User: The target is a (2Fe-2S) ferredoxin domain-containing protein from Acidobacteriota.

Target sequence: MSKLRKLSAHVLVCNHITCLRRGGKASAKTLKRALKDRDLSAQVLVTKVKCLDQCGRGPVMVVYPDGVWYGGVDEETARAIVREHLEEGHAVEKRVLHDMRDGEKK

Starting antibody Fv, numbered sequentially along each chain: VH: EVQLVQSGAEVKKPGESLKISCKGSGYDFSYVSLGWVRQMPGKGLEWMGIIDLRNSDTRYSPSFQGQVTISADKSISTAYLQWSSLKASDTAMYYCARLTEFIKAYAFWGQGTLVTVSS VL: DIVMTQSPDSLAVSLGERATINCKSSQSVFNSGYGKNLLAWYQQKPGQPPKLLIYWASTRKSGVPDRFSGSGSGTDFTLTISSLQAEDVAVYYCQQNNELPATFGQGTKVEIK

Modelled complex:
Amino acid sequence: MSKLRKLSAHVLVCNHITCLRRGGKASAKTLKRALKDRDLSAQVLVTKVKCLDQCGRGPVMVVYPDGVWYGGVDEETARAIVREHLEEGHAVEKRVLHDMRDGEKK
Amino acid sequence: EVQLVQSGAEVKKPGESLKISCKGSGYDFSYVSLGWVRQMPGKGLEWMGIIDLRNSDTRYSPSFQGQVTISADKSISTAYLQWSSLKASDTAMYYCARLTEFIKAYAFWGQGTLVTVSS
Amino acid sequence: DIVMTQSPDSLAVSLGERATINCKSSQSVFNSGYGKNLLAWYQQKPGQPPKLLIYWASTRKSGVPDRFSGSGSGTDFTLTISSLQAEDVAVYYCQQNNELPATFGQGTKVEIK
């Protein structure tokens, strides 16, 4: 019974030095704590990646499967991603860099 | 802020048609599913059906299949519940609610539309 | 269709005491894709729409007081209010959303004794 069977979301966190200098380590820690506090850790995988090529707008996080890219992700934004994006089903609009779902609209 | 605002109360006679609305704001209407729930006076909640706004797929409870029509107009972020010929037994409160797919539950509800059908 | 049966139909509990509401489904509401029981609890006060309290059987929605808890698995579920407050007077509904139609229980009215 693999962990993948329970996975409902995948958050990629930019771990490039530029994002870390902007507080990305604290934001990632806060994201993981918010997930754990709500018992969501089995359903949401958080993966640190080397670079998401958007470091000028960092800290950067991306939420799949929705394909929503966030920038300027401070600790408050990390908490909002868990509450608003995951639990409530709407993006944290003021921090959205790009929504890959926009390409699905015709 | 996410909101669902429903059309106002209706007083109708048997045999009349009716279309009530549920307008969403504060989110992208195109990525959600909206359900309709009936509550007869003094009774519990009854799930009527749902529309998936990504593809306009509609699904009905067997109890309501053929009795109502669920539709939407994405250009104005509005879902509809419609009767072609009302019955007195359609007297009820009608709620729209937004499904959050990640949690598989309804976190946002409209204020309700009271429909009264009487001679 | 999955039938949701709540017990009791009504419940009177003294302020500060524990209230326990049961919900049984006619078949399992466990979803292997989610790894969760797709059961929710709602609170409805007079003249108001329902409010989501619990999802996935046991996960409290943000902003819901921690005196509310959900438990159970498979077909047997419980909503517990550990210390009843005056503002908790309402009707409580369980709902499964594992398969359509997404059926509700008949409701349990909670009152102050």

Model: All structures and binding effects here are predicted by computation rather than measured in a laboratory.

User: What happens with light-chain T59V and S62Q?

Model: Predicted affinity decreases sharply. In the starting design, Ser62 hydrogen-bonds to target Glu87 through both backbone and side chain and rests against target Arg83, while Thr59 only grazes target Arg38. Glutamine may be too long for that niche, but the mutant has no reliable placement, and the two mutations cannot be separated.

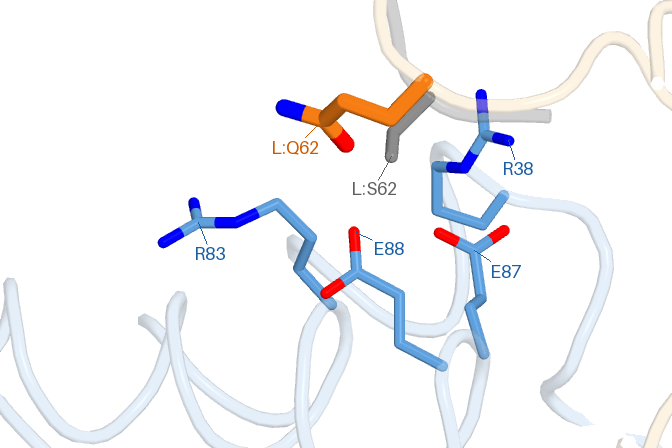
Light-chain S62Q near target Arg38, Arg83, Glu87 and Glu88, with the old side chain gray, the new one orange and target residues blue. Here and below, any dashes link polar atoms that lie close in one sampled model; some don't hold up in repeat predictions, and the text doesn't count them.

User: What about heavy-chain G26R and Y31F with light-chain Y34V?

Model: Computed binding stays about level. Phe31 lacks the hydroxyl that tyrosine offers the target's Arg101 and Asp102 backbone, and lies against target Asp66 instead. Arg26 gains a salt bridge to target Asp102, and Val34 a backbone hydrogen bond to target Gln43. Gains and losses may cancel; the start remains the running best.

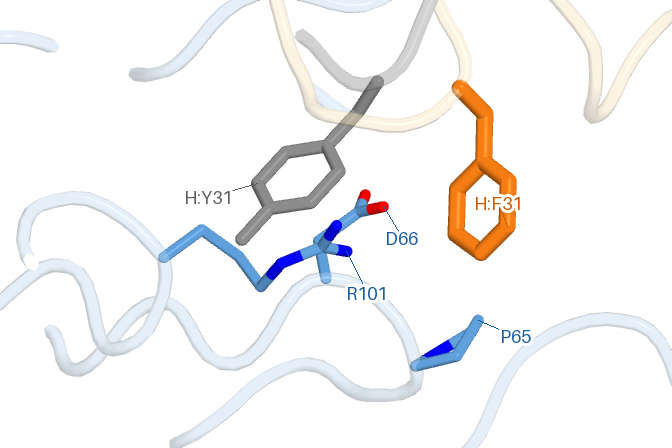
Heavy-chain Y31F near target Pro65, Asp66 and Arg101, with the old binder laid onto the new pose.

User: And heavy-chain I103W?

Model: The mutant is far less likely to bind, by the model. Ile103, in CDR-H3, sits against target Glu87. With tryptophan there, no dependable complex emerges, which suggests too little room for the large ring.

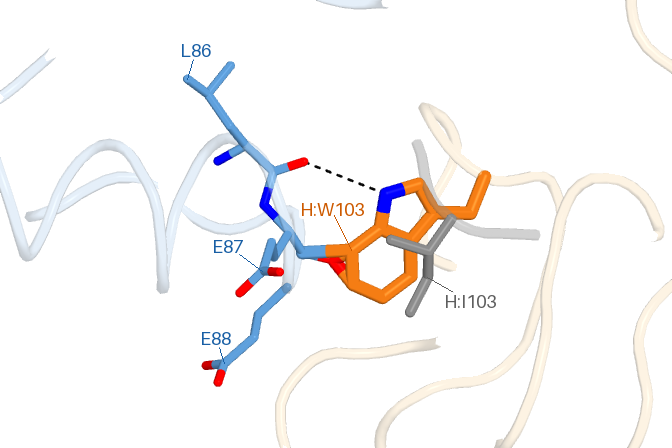
Heavy-chain I103W beside target Leu86, Glu87 and Glu88.

User: How does heavy-chain F102I do?

Model: It is a poorer predicted binder. Phe102 lies against target Ser8, Leu40, Gln43, Val44 and Leu86. Isoleucine loses Val44 and Leu86, so in this setting it seems to cover the largely hydrophobic patch less well.

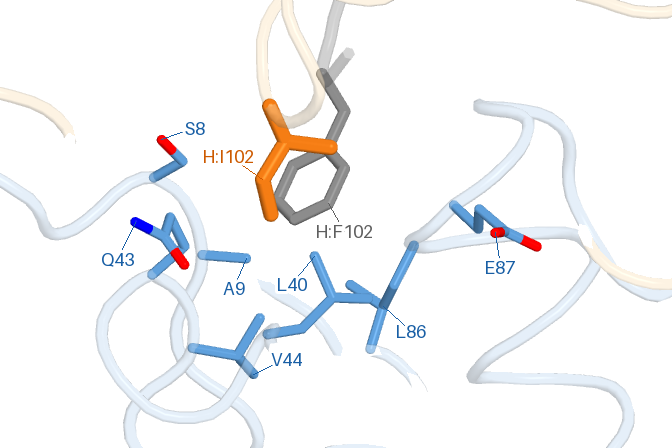
Heavy-chain F102I among target Ser8, Leu40, Gln43, Val44 and Leu86.

User: What do heavy-chain Y31L and R98N do with light-chain K61N?

Model: The modelled interface deteriorates badly. Tyr31 hydrogen-bonds to the target's Arg101 and Asp102 backbone, Arg98 does so to the backbone of target Glu88, and Lys61 forms a salt bridge with Glu88. Removing these polar anchors together plausibly explains why the model cannot place the mutant reliably, though no single mutation can be blamed.

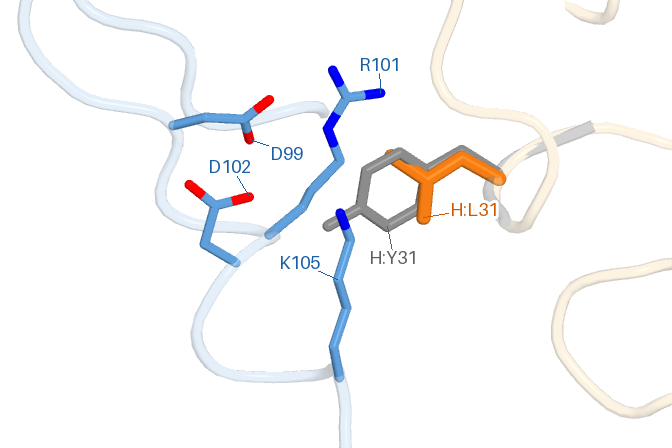
Heavy-chain Y31L near target Asp99, Arg101, Asp102 and Lys105, with the mutant laid onto the earlier design's pose.

User: What about light-chain Y34I alone?

Model: Predicted affinity is essentially unchanged. Tyr34, in CDR-L1, only brushes target Lys6, Ser8 and Gln43. Ile34 makes a backbone hydrogen bond to Gln43, as valine does, but that is not enough to displace the starting design.

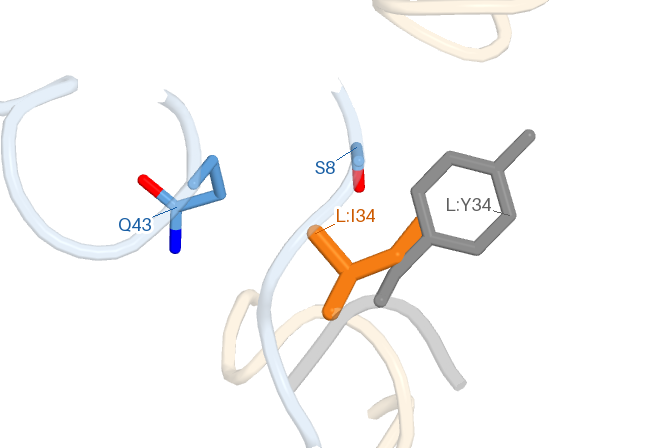
Light-chain Y34I beside target Ser8 and Gln43.

User: And light-chain Y34I with heavy-chain V32T and E101P?

Model: Computed binding goes up, making this the running best. Ile34 again bonds to target Gln43, while heavy-chain positions 32 and 101 have no lasting target contact before or after. Nearby, heavy-chain Arg98 now touches target Gly89, and Phe102 reaches target Ala9. Since Y34I alone is neutral, the heavy-chain mutations probably contribute indirectly. Proline might stiffen CDR-H3, or losing glutamate might help near the target's acidic residues.

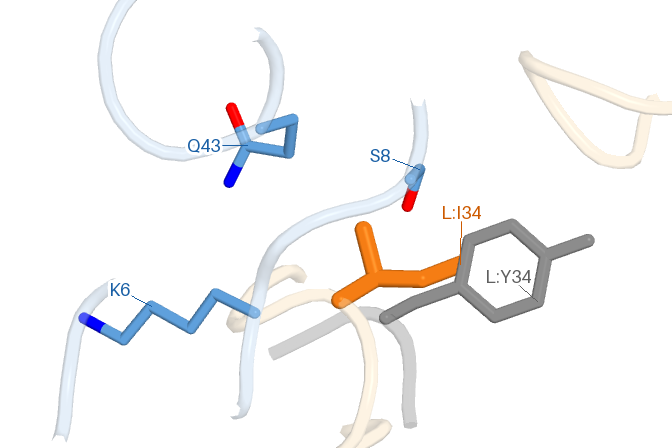
Light-chain Y34I near target Lys6, Ser8 and Gln43.

User: From there, what about heavy-chain Y27N and Y31N with light-chain I34E?

Model: This mutant is less likely to bind, by the model. Asn27 gains a hydrogen bond to target Glu93, Asn31 keeps tyrosine's contact with target Arg101, and Glu34 trades the Gln43 bond for one to target Ser8. Heavy-chain Asp28 now lies near target Glu93, possibly a repulsion, and Arg98 loses its packing against target Gly89. The cause is not isolated.

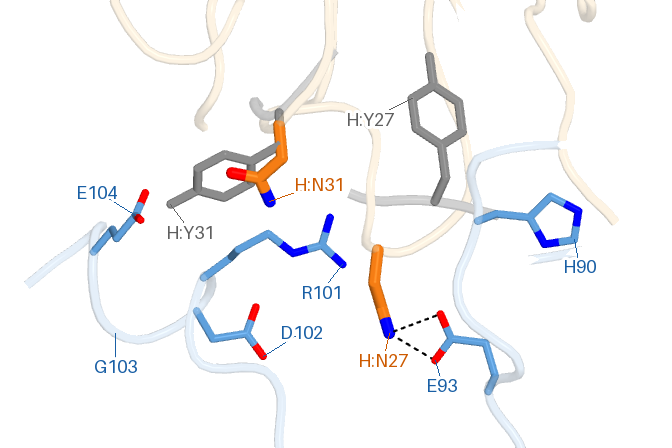
Heavy-chain Y31N and Y27N near target His90, Glu93, Arg101 and Asp102.

User: What happens with light-chain R60H and K61D?

Model: Computed binding goes down steeply. Arg60 scarcely meets target Glu87, but Lys61 lies against it and pairs with target Glu88. No trustworthy complex is predicted. An aspartate facing these glutamates would turn attraction into repulsion, the likeliest explanation, although R60H may contribute.

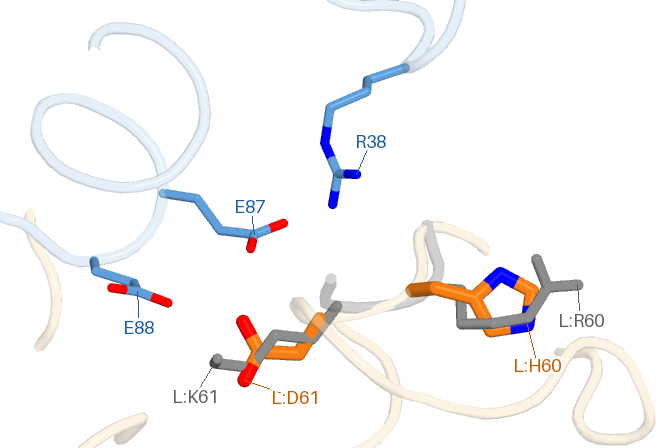
Light-chain K61D and R60H near target Arg38, Glu87 and Glu88, with the mutant laid onto the earlier design's pose.

User: And light-chain S62D?

Model: It is a much poorer predicted binder, with no settled position on the target. Serine's hydroxyl can donate a hydrogen bond to target Glu87, whereas aspartate brings a like charge. Together with the glutamine mutant, this suggests that the site prefers a small, neutral donor.

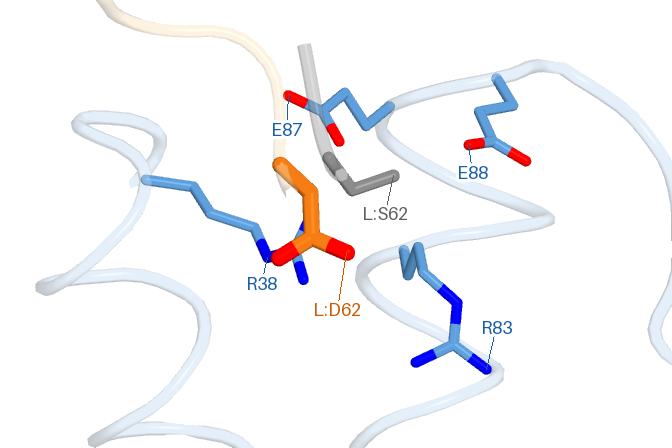
Light-chain S62D near target Arg38, Arg83, Glu87 and Glu88.

User: How about light-chain G33Q?

Model: The modelled interface is about as good as before, so the running best stands. Glycine skims target Arg5 and Lys6. Glutamine extends toward target Leu7 and Ser8 but forms nothing firm.

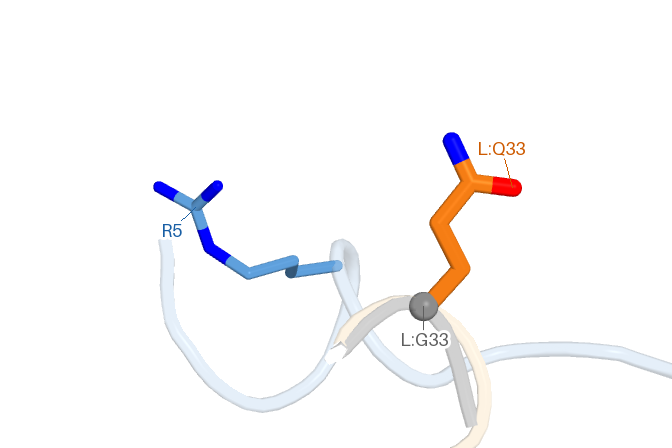
Light-chain G33Q beside target Arg5.

User: What about heavy-chain R98N with light-chain S32V and I34Y?

Model: Predicted affinity decreases. Arg98 hydrogen-bonds to the backbone of target Glu88 and Gly89, which the shorter asparagine hardly reaches. Val32 loses serine's hydrogen bond to target Arg5, and Tyr34 gives up the bond to target Gln43. Any of these losses could matter.

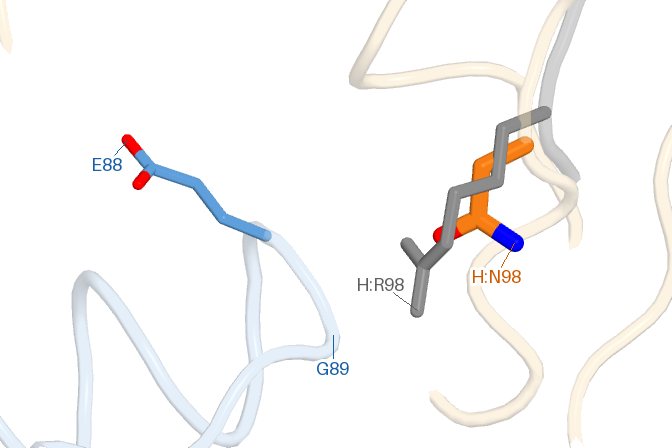
Heavy-chain R98N beside target Glu88 and Gly89.

User: What does heavy-chain F102I do on the current running best?

Model: The modelled interface improves, and this becomes the running best. Isoleucine keeps target Ser8, Gln43 and, this time, Leu86, while giving up Ala9, Leu40 and Val44. Heavy-chain Asp28 also gains a salt bridge to target Arg101. The same mutation lowers predicted affinity in the starting design, so its effect depends on the background. Perhaps the neighboring Pro101 seats it differently, though the contacts do not establish that.

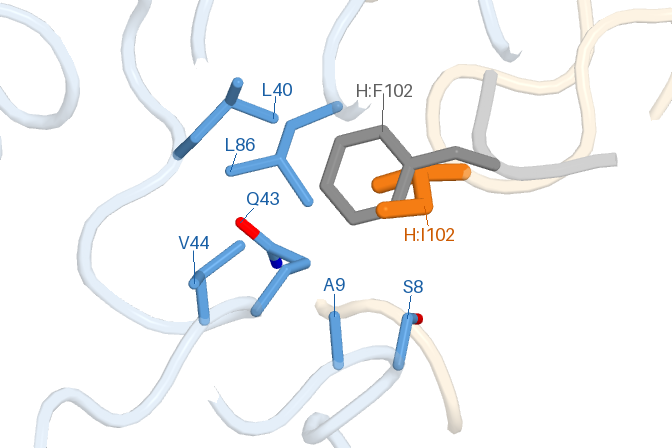
Heavy-chain F102I among target Ser8, Ala9, Leu40, Gln43, Val44 and Leu86.

User: And heavy-chain T100A with light-chain G33Q?

Model: The mutant is more likely to bind, by the model, and both mutations carry forward. Alanine lies against target Glu88 as threonine does, and Gln33 stays marginal near target Arg5 and Lys6. Heavy-chain Tyr31 swaps a hydrogen bond with target Glu104 for one to the target's Arg101 backbone, while Asp28 loses its Arg101 salt bridge. G33Q is neutral in an earlier background, hinting at T100A, but the contacts leave the gain unexplained.

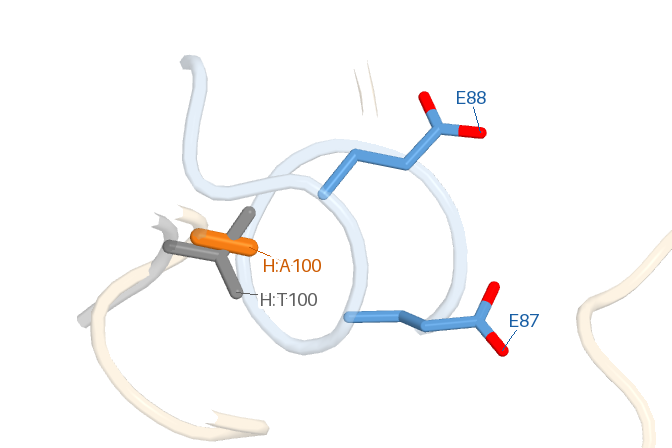
Heavy-chain T100A beside target Glu87 and Glu88.

User: What about heavy-chain Y27L and I102V?

Model: Computed binding goes down. Leu27 gains contacts with target Glu93 and Val96, where tyrosine only brushes target His90, but neighboring Asp28 loses its salt bridge to target Lys105. Val102 keeps target Ser8 and loses Leu86, perhaps because it is too short. Either mutation could be responsible.

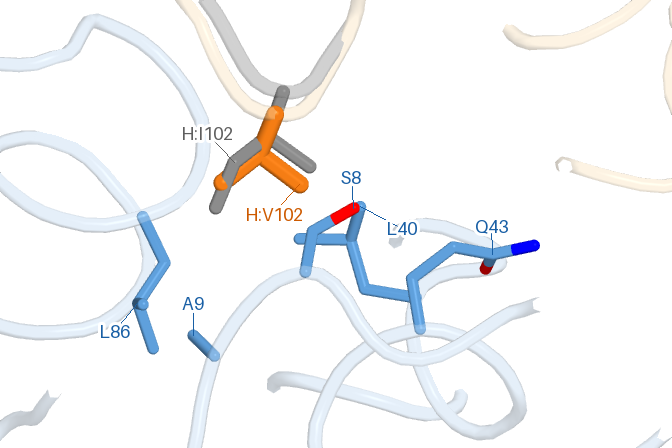
Heavy-chain I102V among target Ser8, Ala9, Leu40, Gln43 and Leu86.

User: Which design is best overall?

Model: The one carrying heavy-chain V32T, T100A, E101P and F102I with light-chain G33Q and Y34I. It is a far better predicted binder than the start, and the model is confident of its interface.

Final sequence: VH: EVQLVQSGAEVKKPGESLKISCKGSGYDFSYTSLGWVRQMPGKGLEWMGIIDLRNSDTRYSPSFQGQVTISADKSISTAYLQWSSLKASDTAMYYCARLAPIIKAYAFWGQGTLVTVSS VL: DIVMTQSPDSLAVSLGERATINCKSSQSVFNSQIGKNLLAWYQQKPGQPPKLLIYWASTRKSGVPDRFSGSGSGTDFTLTISSLQAEDVAVYYCQQNNELPATFGQGTKVEIK

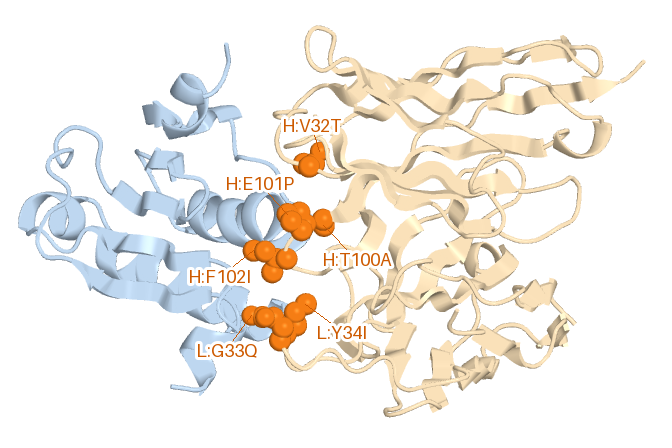
The whole final complex, with the target pale blue, the binder pale orange and side chains that differ from the start as orange spheres.

User: What does this target want from a binder?

Model: The predictions favor positive charges and hydrogen-bond donors around target Glu87, Glu88 and Gly89: light-chain Lys61 for salt bridges, small light-chain Ser62 and light-chain Tyr55 for hydrogen bonds, and long heavy-chain Arg98 to reach the backbone.

In CDR-H3 they favor a hydrophobic residue at 102 that reaches target Leu86, with isoleucine preferred in the background containing Pro101 and Thr32. Ala100 and Ile103 fit against the target's glutamates. Further out, heavy-chain Asp28 and Tyr31 meet target Lys105 and Arg101, while light-chain Ile34 and Trp56 meet target Gln43. Light-chain 33 and 34 tolerate some variation.

The predictions argue against acidic residues at light-chain 61 or 62, tryptophan at heavy-chain 103, and stripping several polar anchors at once.